The site on this target is a helix edge flanked by strands and loops, and it makes two demands at once. Greasy side chains (methionine, valine, leucine) need a dry, well-shaped cover, while acidic residues sit close by with basic ones among them. A binder has to bury the first group and match the charges of the second without putting like against like. The target is an Arm DNA-binding domain-containing protein from Gammaproteobacteria, and the binder is an antibody Fv. Everything below, structures and verdicts alike, comes from a computational model that scores predicted interfaces; nothing was measured in a lab.

Target sequence: MAITDAWLRATQGKPYKGKPEVTHRDGLGVRVSPKGKITWIYRVIYLSKPIKMKLGEYPAMKMRDALRERDKKAELVMLGVDPRVGVNLS

Starting antibody, heavy and light variable domains: VH: QVQLVQSGAEVKKPGASVKVSCKASGYTSNLPLVNWVRQAPGQGLEWMGNINLNSGNTNYNEKFKNRVTMTRDTSTSTVYMELSSLRSEDTAVYYCAREYKGIFPYWGQGTLVTVSS VL: DIVMTQSPDSLAVSLGERATINCKSSQSLYDSDTGRNDLTWYQQKPGQPPKLLIYWASRRLSGVPDRFSGSGSGTDFTLTISSLQAEDVAVYYCQNSYSLPLTFGGGTKVEIK

Modelled complex:
Amino acid sequence: MAITDAWLRATQGKPYKGKPEVTHRDGLGVRVSPKGKITWIYRVIYLSKPIKMKLGEYPAMKMRDALRERDKKAELVMLGVDPRVGVNLS
Amino acid sequence: QVQLVQSGAEVKKPGASVKVSCKASGYTSNLPLVNWVRQAPGQGLEWMGNINLNSGNTNYNEKFKNRVTMTRDTSTSTVYMELSSLRSEDTAVYYCAREYKGIFPYWGQGTLVTVSS
Amino acid sequence: DIVMTQSPDSLAVSLGERATINCKSSQSLYDSDTGRNDLTWYQQKPGQPPKLLIYWASRRLSGVPDRFSGSGSGTDFTLTISSLQAEDVAVYYCQNSYSLPLTFGGGTKVEIK
Repeated sequence: MAITDAWLRATQGKPYKGKPEVTHRDGLGVRVSPKGKITWIYRVIYLSKPIKMKLGEYPAMKMRDALRERDKKAELVMLGVDPRVGVNLS
Repeated sequence: QVQLVQSGAEVKKPGASVKVSCKASGYTSNLPLVNWVRQAPGQGLEWMGNINLNSGNTNYNEKFKNRVTMTRDTSTSTVYMELSSLRSEDTAVYYCAREYKGIFPYWGQGTLVTVSS
Repeated sequence: DIVMTQSPDSLAVSLGERATINCKSSQSLYDSDTGRNDLTWYQQKPGQPPKLLIYWASRRLSGVPDRFSGSGSGTDFTLTISSLQAEDVAVYYCQNSYSLPLTFGGGTKVEIK
């Protein structure tokens, strides 16, 4: 099920009892804390193993920015490069 | 780095077969599909099929299905394309290319196959 | 099979001017699962294999000059070279990356006028 801007606004910063991870499309999704903290994540198969990485946090990183960051990582995978290299994880 | 190194040029007579090799190096497990694309002199690009280097599964362009065979040797990371019953119109440069979801980011240098009487 | 039709077959453009190459597919290349159009552009110079320029219709491969841009969706796509350089003399191909068999346009030869 695709994530919407309306859902993000309604969810951010509020008590949350849904699934801790919610999928958007093509490996992009969010992790949502019980207090409504929303973190963008990217899941992809690399070297035959599922990997996961943080892209940033909503609302500082909006959907458009998250899609752009996901696409940068996807290009690395297309080129056979570990998408986690050069990622600043915080 | 990902590289594709192909076998050398070949000259064949009509009715013969040719087998071109393509040695794949680099990140093979996440880009397991190797495709073959040919280009007749002065002409465009024509997809012939692909092979999964890990599984050996193939997909052939229907145009070539009865004449093309693709195989691989996982120990050397090499794929082979064999085209049988050669005709003069099979004269072309044959490329192997590494695939990510229909996109070809890496190509071999090409192998010229000349079919002449 | 998805038929890819390029136009023009050739074009001559003055240095620094815009070159525009069109590509039409016989079926939509839009993939609703990814939200992308699976259309790819390659550049090929004499004696060389094709080189990837643009993927997913509009994503420029890292390292490709920003004078190259791709646009379009569904069945109609365009490659634009905003200011043609001498090194851009080549044949350009569009490709269906959506479904098997993978198919290419007939190519567009770009020359300096």

Residues are numbered sequentially along each chain. H: marks the antibody's heavy chain, L: its light chain, and target residues are named as such. The reference is the best design so far.

Problem: H:Y106, in CDR-H3, packs on target L79, and its side chain hydrogen-bonds to that residue's backbone. H:L33, in CDR-H1, has no steady target contact. What happens with H:Y106F and H:L33I together?

Solution: The variant scores above the reference and replaces it. F106 still packs on L79 but gives up the hydrogen bond, while I33 remains out of contact. L:R59 also moves its salt bridge from target D71 to E75. A ring with no hydroxyl to bury may suit greasy L79, though this pair cannot say which substitution matters.

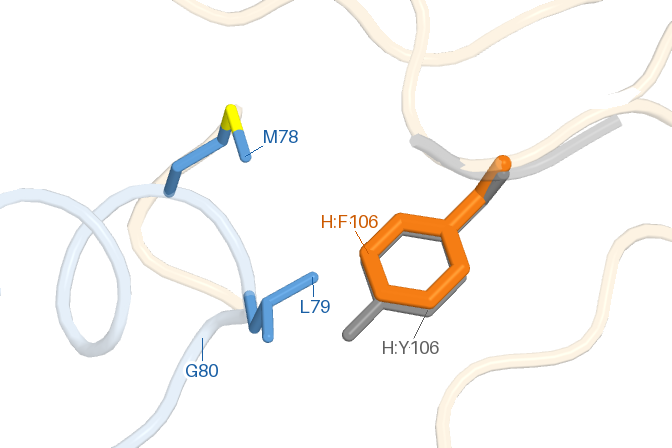
H:Y106F beside target M78, L79 and G80, with the old side chain in gray, the new one in orange and the target's residues in blue. Here and below, any dashes link polar atoms that lie close in one sampled model; only those that persist from model to model count as bonds in the text.

Problem: H:K101, also in CDR-H3, forms a salt bridge with target D26. Does the other long basic residue, in H:K101R, do this job better or worse?

Solution: Better, according to the model, and this variant becomes the reference. R101 makes the same salt bridge with D26. The listed contacts do not separate the two; arginine's broader charged group may simply be a good partner for an acid.

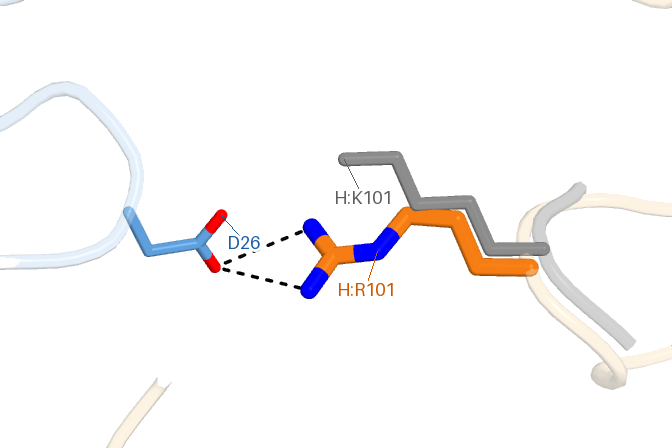
H:K101R facing target D26.

Problem: H:S55 lies in CDR-H2 and has no steady contact with the target. Does a larger polar side chain, in H:S55N, change anything?

Solution: Hardly. The variant scores level with the reference, which stays in place. N55 finds no steady target contact either, which fits a position that lies off the interface.

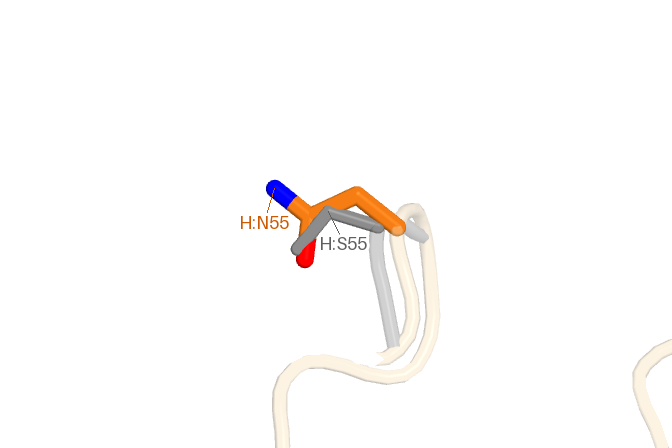
H:S55N in CDR-H2, with no target residue close enough to be drawn.

Problem: H:Y27, in CDR-H1, packs on target L47, and L:T34, in CDR-L1, packs on target D26. What do H:Y27H and L:T34Y do to these contacts?

Solution: The variant falls far below the reference, which is kept. H27 packs on target G80 instead of L47, while Y34 still packs on D26. Elsewhere, H:R101 loses its salt bridge with D26 and H:N30 loses its hydrogen bond to the backbone of L47. Histidine is smaller and more polar than tyrosine, so it may cover L47 less well, but the larger residue at L:34 could be equally to blame.

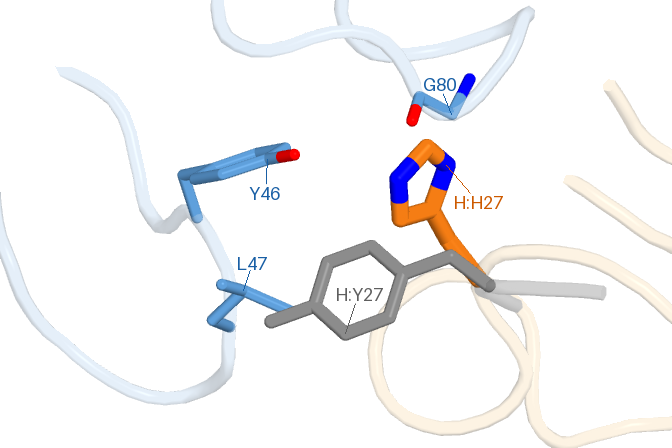
H:Y27H near target Y46, L47 and G80.

Problem: Suppose H:27 becomes aliphatic instead, with H:Y27L, alongside L:T34N and L:R59V. In the reference, Y27 packs on target L47, T34 packs on D26, and R59, in CDR-L2, packs on D71 and forms a salt bridge with E75. Can the interface absorb all three?

Solution: It scores far lower, and the reference stands. L27 packs on L47 and G80, and N34 hydrogen-bonds to D26 and R70, yet V59 has no steady target contact. Losing a positive charge beside two acids is a plausible cost, although three substitutions made together cannot be untangled.

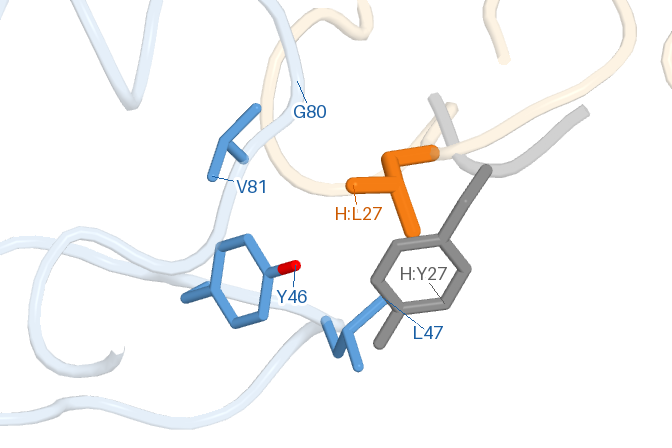
H:Y27L near target Y46, L47, G80 and V81, with the old binder laid onto the new pose.

Problem: H:N30, in CDR-H1, packs on target Y46, and its side chain hydrogen-bonds to the backbones of L47 and V77. In CDR-L1, L:T34 packs on D26, and L:R36 forms salt bridges with D26 and D71 while sitting near the like charge of R70. What follows from H:N30D, L:T34S and L:R36S?

Solution: A steep drop, so the reference is unchanged. The model cannot settle on a reliable placement for this variant, which leaves no new contacts to interpret. Serine at L:36 removes a charge that two target acids were using, which may contribute, but the other two substitutions share the suspicion.

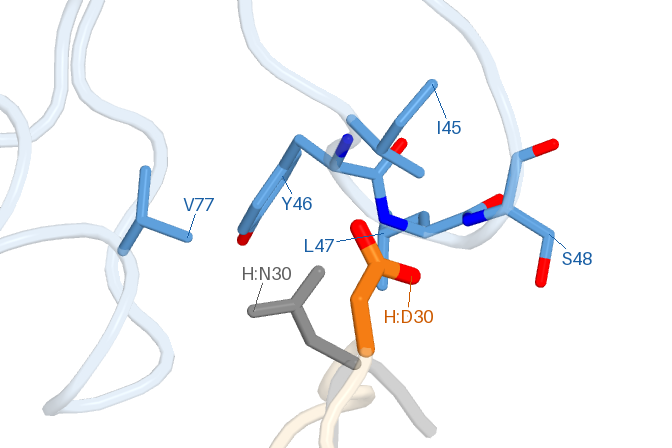
H:N30D near target I45, Y46, L47, S48 and V77, with the variant laid onto the earlier design's pose.

Problem: The reference has F106 packing on target L79. What does H:F106Y, made alone, reveal about the hydroxyl?

Solution: The variant lands far below the reference, which remains. Y106 keeps the packing and regains the hydrogen bond to the backbone of L79, and H:Y100 now packs on V77. Meanwhile H:Y27 loses its packing on L47, and H:N30 its hydrogen bond to that residue's backbone. The likely reading is that burying a polar hydroxyl against this greasy patch costs more than the hydrogen bond returns.

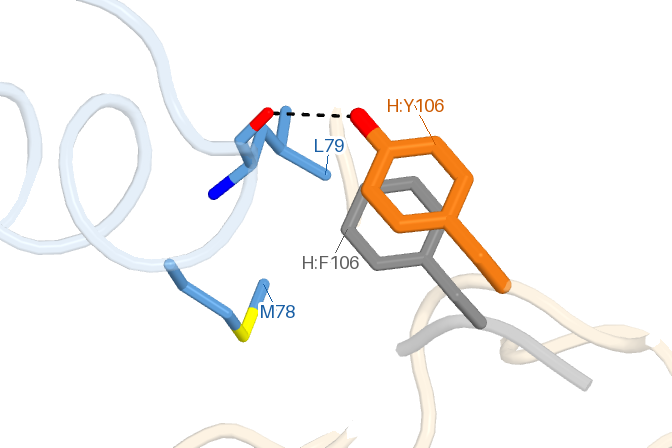
H:F106Y against target M78 and L79.

Problem: L:S62, in CDR-L2, meets target E75 twice, with hydrogen bonds from both its backbone and its side chain. Would a long positive side chain, in L:S62R, serve an acid better?

Solution: No; the score drops far below the reference, which is retained. R62 keeps the backbone hydrogen bond but packs its side chain on L79 instead of pairing with E75. H:Y27 also loses its packing on L47. Arginine is probably too bulky here, placing a charged chain on a greasy residue where a small hydroxyl had met the acid.

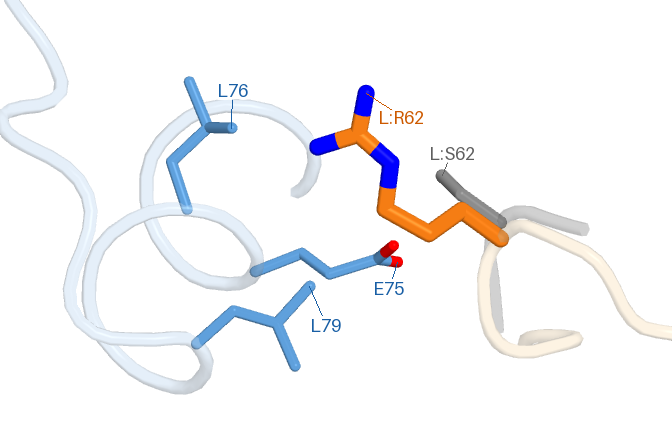
L:S62R near target E75, L76 and L79.

Problem: H:P105, in CDR-H3, packs on target M78, while L:S32, in CDR-L1, makes only marginal contact with R25. What do H:P105Q and L:S32Y do?

Solution: This variant scores much lower, and the reference holds. Its predicted placement is too uncertain to yield contacts. Polar glutamine may be a poorer cover for M78 than proline, but the bulkier residue at L:32 was changed at the same time.

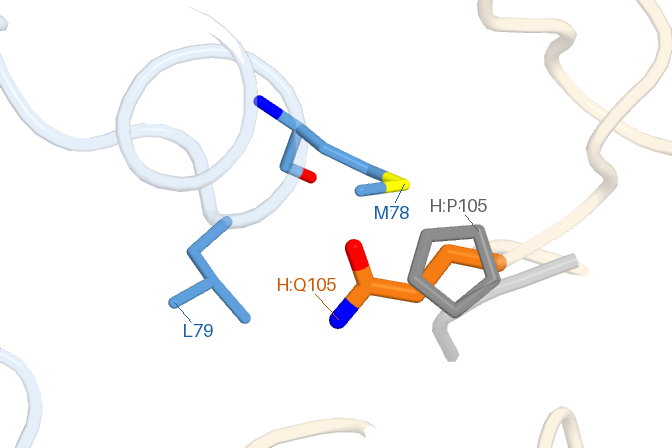
H:P105Q near target M78 and L79.

Problem: H:L31, in CDR-H1, has a light touch on target M78. Does a longer, more flexible greasy side chain, in H:L31M, grip better?

Solution: The variant scores below the reference, so leucine stays. M31 makes the same slight contact with M78. Around it, L:R59 gains packing on target K72, but H:Y27 loses its packing on L47 and H:N30 its hydrogen bond to the L47 backbone. Methionine's extra flexibility may cost something without buying contact.

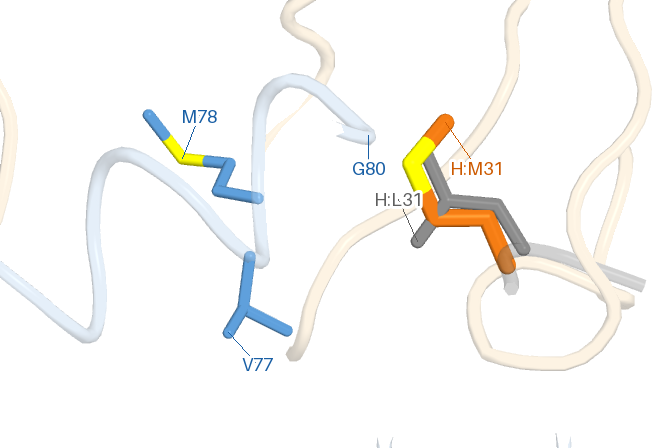
H:L31M near target V77, M78 and G80.

Problem: L:R36 forms salt bridges with target D26 and D71, at the price of sitting near R70. What if its charge is reversed, with L:R36D alone?

Solution: The score collapses to far below the reference, which stays. The model offers no dependable placement, so there are no new contacts to read. The simplest inference is charge repulsion: an acid now faces two acids.

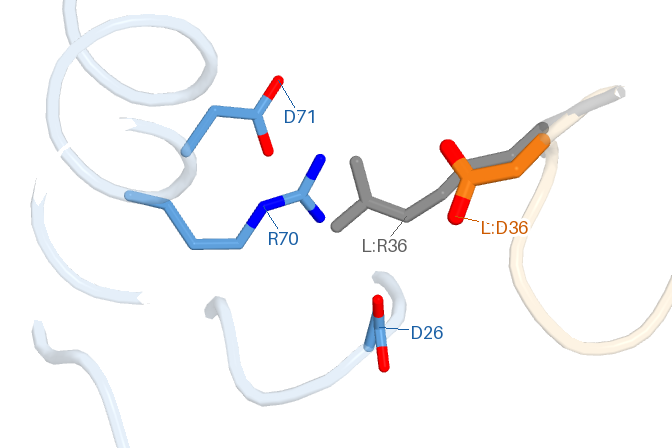
L:R36D near target D26, R70 and D71, with the variant laid onto the earlier design's pose.

Problem: H:N30 packs on target Y46 and hydrogen-bonds to the backbones of L47 and V77; H:F106 packs on L79. How does H:N30T fare when paired with H:F106Y?

Solution: Far below the reference, which is unchanged. T30 packs on Y46, L47 and G80 and hydrogen-bonds to the backbone of G80, while Y106 hydrogen-bonds to the backbone of L79. H:L31 and H:Y100 pick up packing too, but H:R101 loses its salt bridge with D26, H:P105 its packing on M78 and H:Y27 its packing on L47. Since F106Y alone already brought a large drop, it may explain this one, leaving the effect of N30T open.

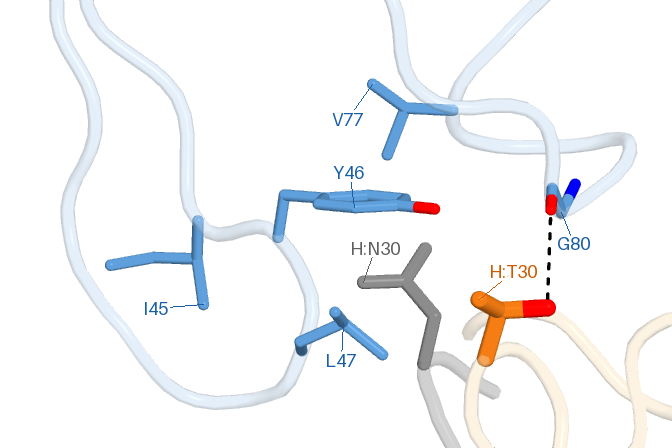
H:N30T near target I45, Y46, L47, V77 and G80.

Problem: L:Y55, a framework residue, hydrogen-bonds to target E75 and packs on E75 and M78. H:S29 and L:G35 make only glancing contact with L47 and R25. What do L:Y55R, H:S29V and L:G35R bring?

Solution: A score far under the reference, which is kept. No trustworthy placement emerges, so the contacts cannot explain the result. One possible factor is like charge, since R35 would sit near target R25, but the three substitutions are not separated.

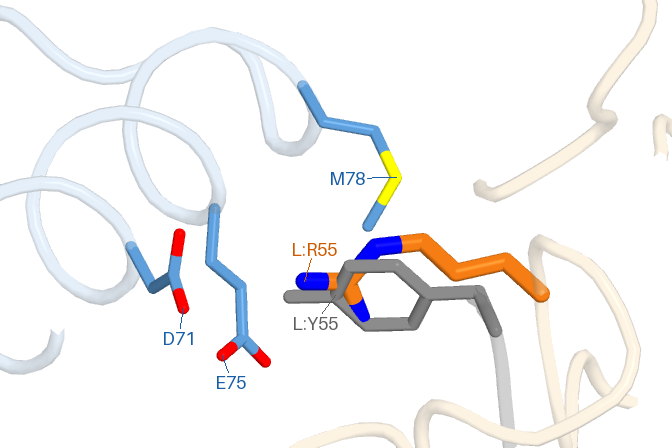
L:Y55R near target D71, E75 and M78.

Problem: Now H:N30T comes with a milder partner, L:R36K, which preserves the positive charge. N30 offers its two backbone hydrogen bonds, and R36 its salt bridges with target D26 and D71. Is that enough?

Solution: Not quite: the variant scores below the reference, which remains. T30 still packs on Y46 but makes neither hydrogen bond, and K36 keeps the salt bridge with D71 but not the one with D26. Fewer polar contacts on both sides fit the lower score, without showing which side matters more.

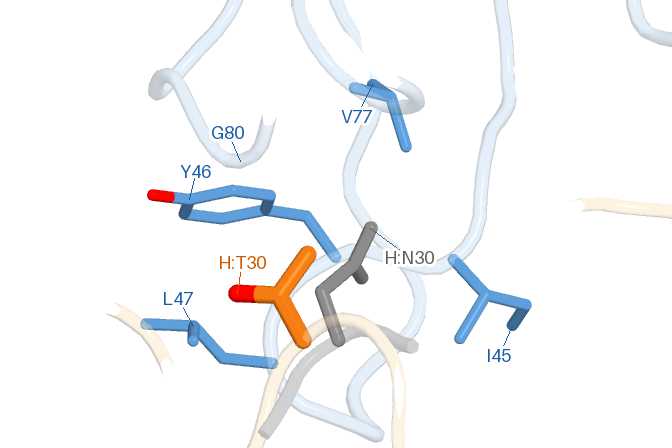
H:N30T near target I45, Y46, L47, V77 and G80, from the variant that also carries L:R36K.

Problem: L:R59 packs on target D71 and forms a salt bridge with E75. H:S55 and L:Y98, the latter in CDR-L3, have no steady target contact. What do L:R59K, H:S55N and L:Y98R do together?

Solution: The variant scores above the reference and takes its place. K59 packs on D71 and now forms its salt bridge there, while N55 and R98 stay out of steady contact. H:Y100 gains packing on V77, though H:Y27 loses L47 and L:W56 loses D71. Lysine's fit with D71 may help, but S55N made no difference alone, and nothing separates R59K from Y98R.

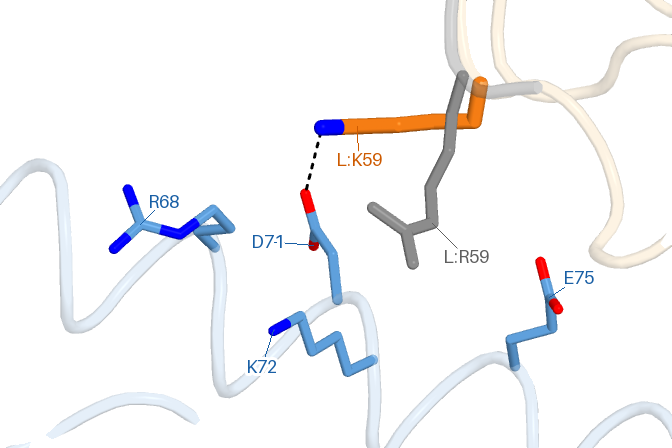
L:R59K near target R68, D71, K72 and E75.

Problem: L:Y55 hydrogen-bonds to target E75 and packs on E75 and M78, while H:S29 only grazes L47 and S48. Can purely greasy side chains, in L:Y55L and H:S29L, replace them?

Solution: The variant scores far below the reference, which stands. The whole pose shifts: L55 packs on M78 alone, L29 merely brushes I45, and H:N30 loses its packing on Y46 and its hydrogen bond to the V77 backbone. Leucine cannot hydrogen-bond to E75 as tyrosine does, a likely part of the loss, though S29L came with it.

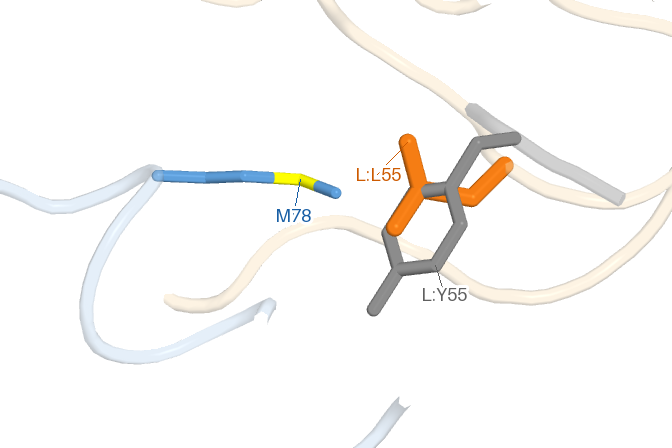
L:Y55L near target M78, with the old binder laid onto the new pose.

The best design overall is therefore the one carrying H:L33I, H:S55N, H:K101R, H:Y106F, L:R59K and L:Y98R. It scores far above the starting antibody, and its predicted interface is a confident one.

Final antibody, heavy and light variable domains: VH: QVQLVQSGAEVKKPGASVKVSCKASGYTSNLPIVNWVRQAPGQGLEWMGNINLNNGNTNYNEKFKNRVTMTRDTSTSTVYMELSSLRSEDTAVYYCAREYRGIFPFWGQGTLVTVSS VL: DIVMTQSPDSLAVSLGERATINCKSSQSLYDSDTGRNDLTWYQQKPGQPPKLLIYWASKRLSGVPDRFSGSGSGTDFTLTISSLQAEDVAVYYCQNSRSLPLTFGGGTKVEIK

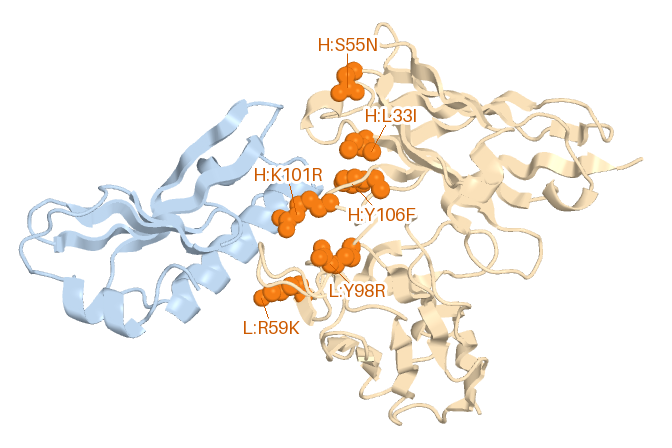
The whole final complex, with the target in pale blue, the binder in pale orange and the side chains that differ from the start as orange spheres.

What does this target want from a binder? The predictions favor a greasy center ringed by matched charges. At the center, H:Y100, H:I103, H:P105 and L:L52 cover target M78, and H:F106 covers L79. Position 106 carries the clearest lesson: phenylalanine is preferred to tyrosine, even though tyrosine gains a hydrogen bond.

Around that center, the predictions favor positive side chains facing the target's acids. Arginine suits H:101 opposite D26 and L:36 between D26 and D71, where an acid is strongly disfavored. A basic residue also looks sensible at L:59 beside D71 and E75, though the evidence there comes only from combined substitutions. Positive charge is no cure-all: at L:62, small serine suits E75 better than arginine does.

Two polar contacts seem worth keeping, with less certainty because their substitutions were always tested in company: asparagine at H:30, which reaches the backbones of L47 and V77, and tyrosine at L:55, which joins a hydrogen bond to E75 with packing on M78. Leucine at H:31 is modelled as better than methionine. The things to avoid are buried hydroxyls against L79, reversed charge near D26 and D71, and bulk where a small side chain already fits.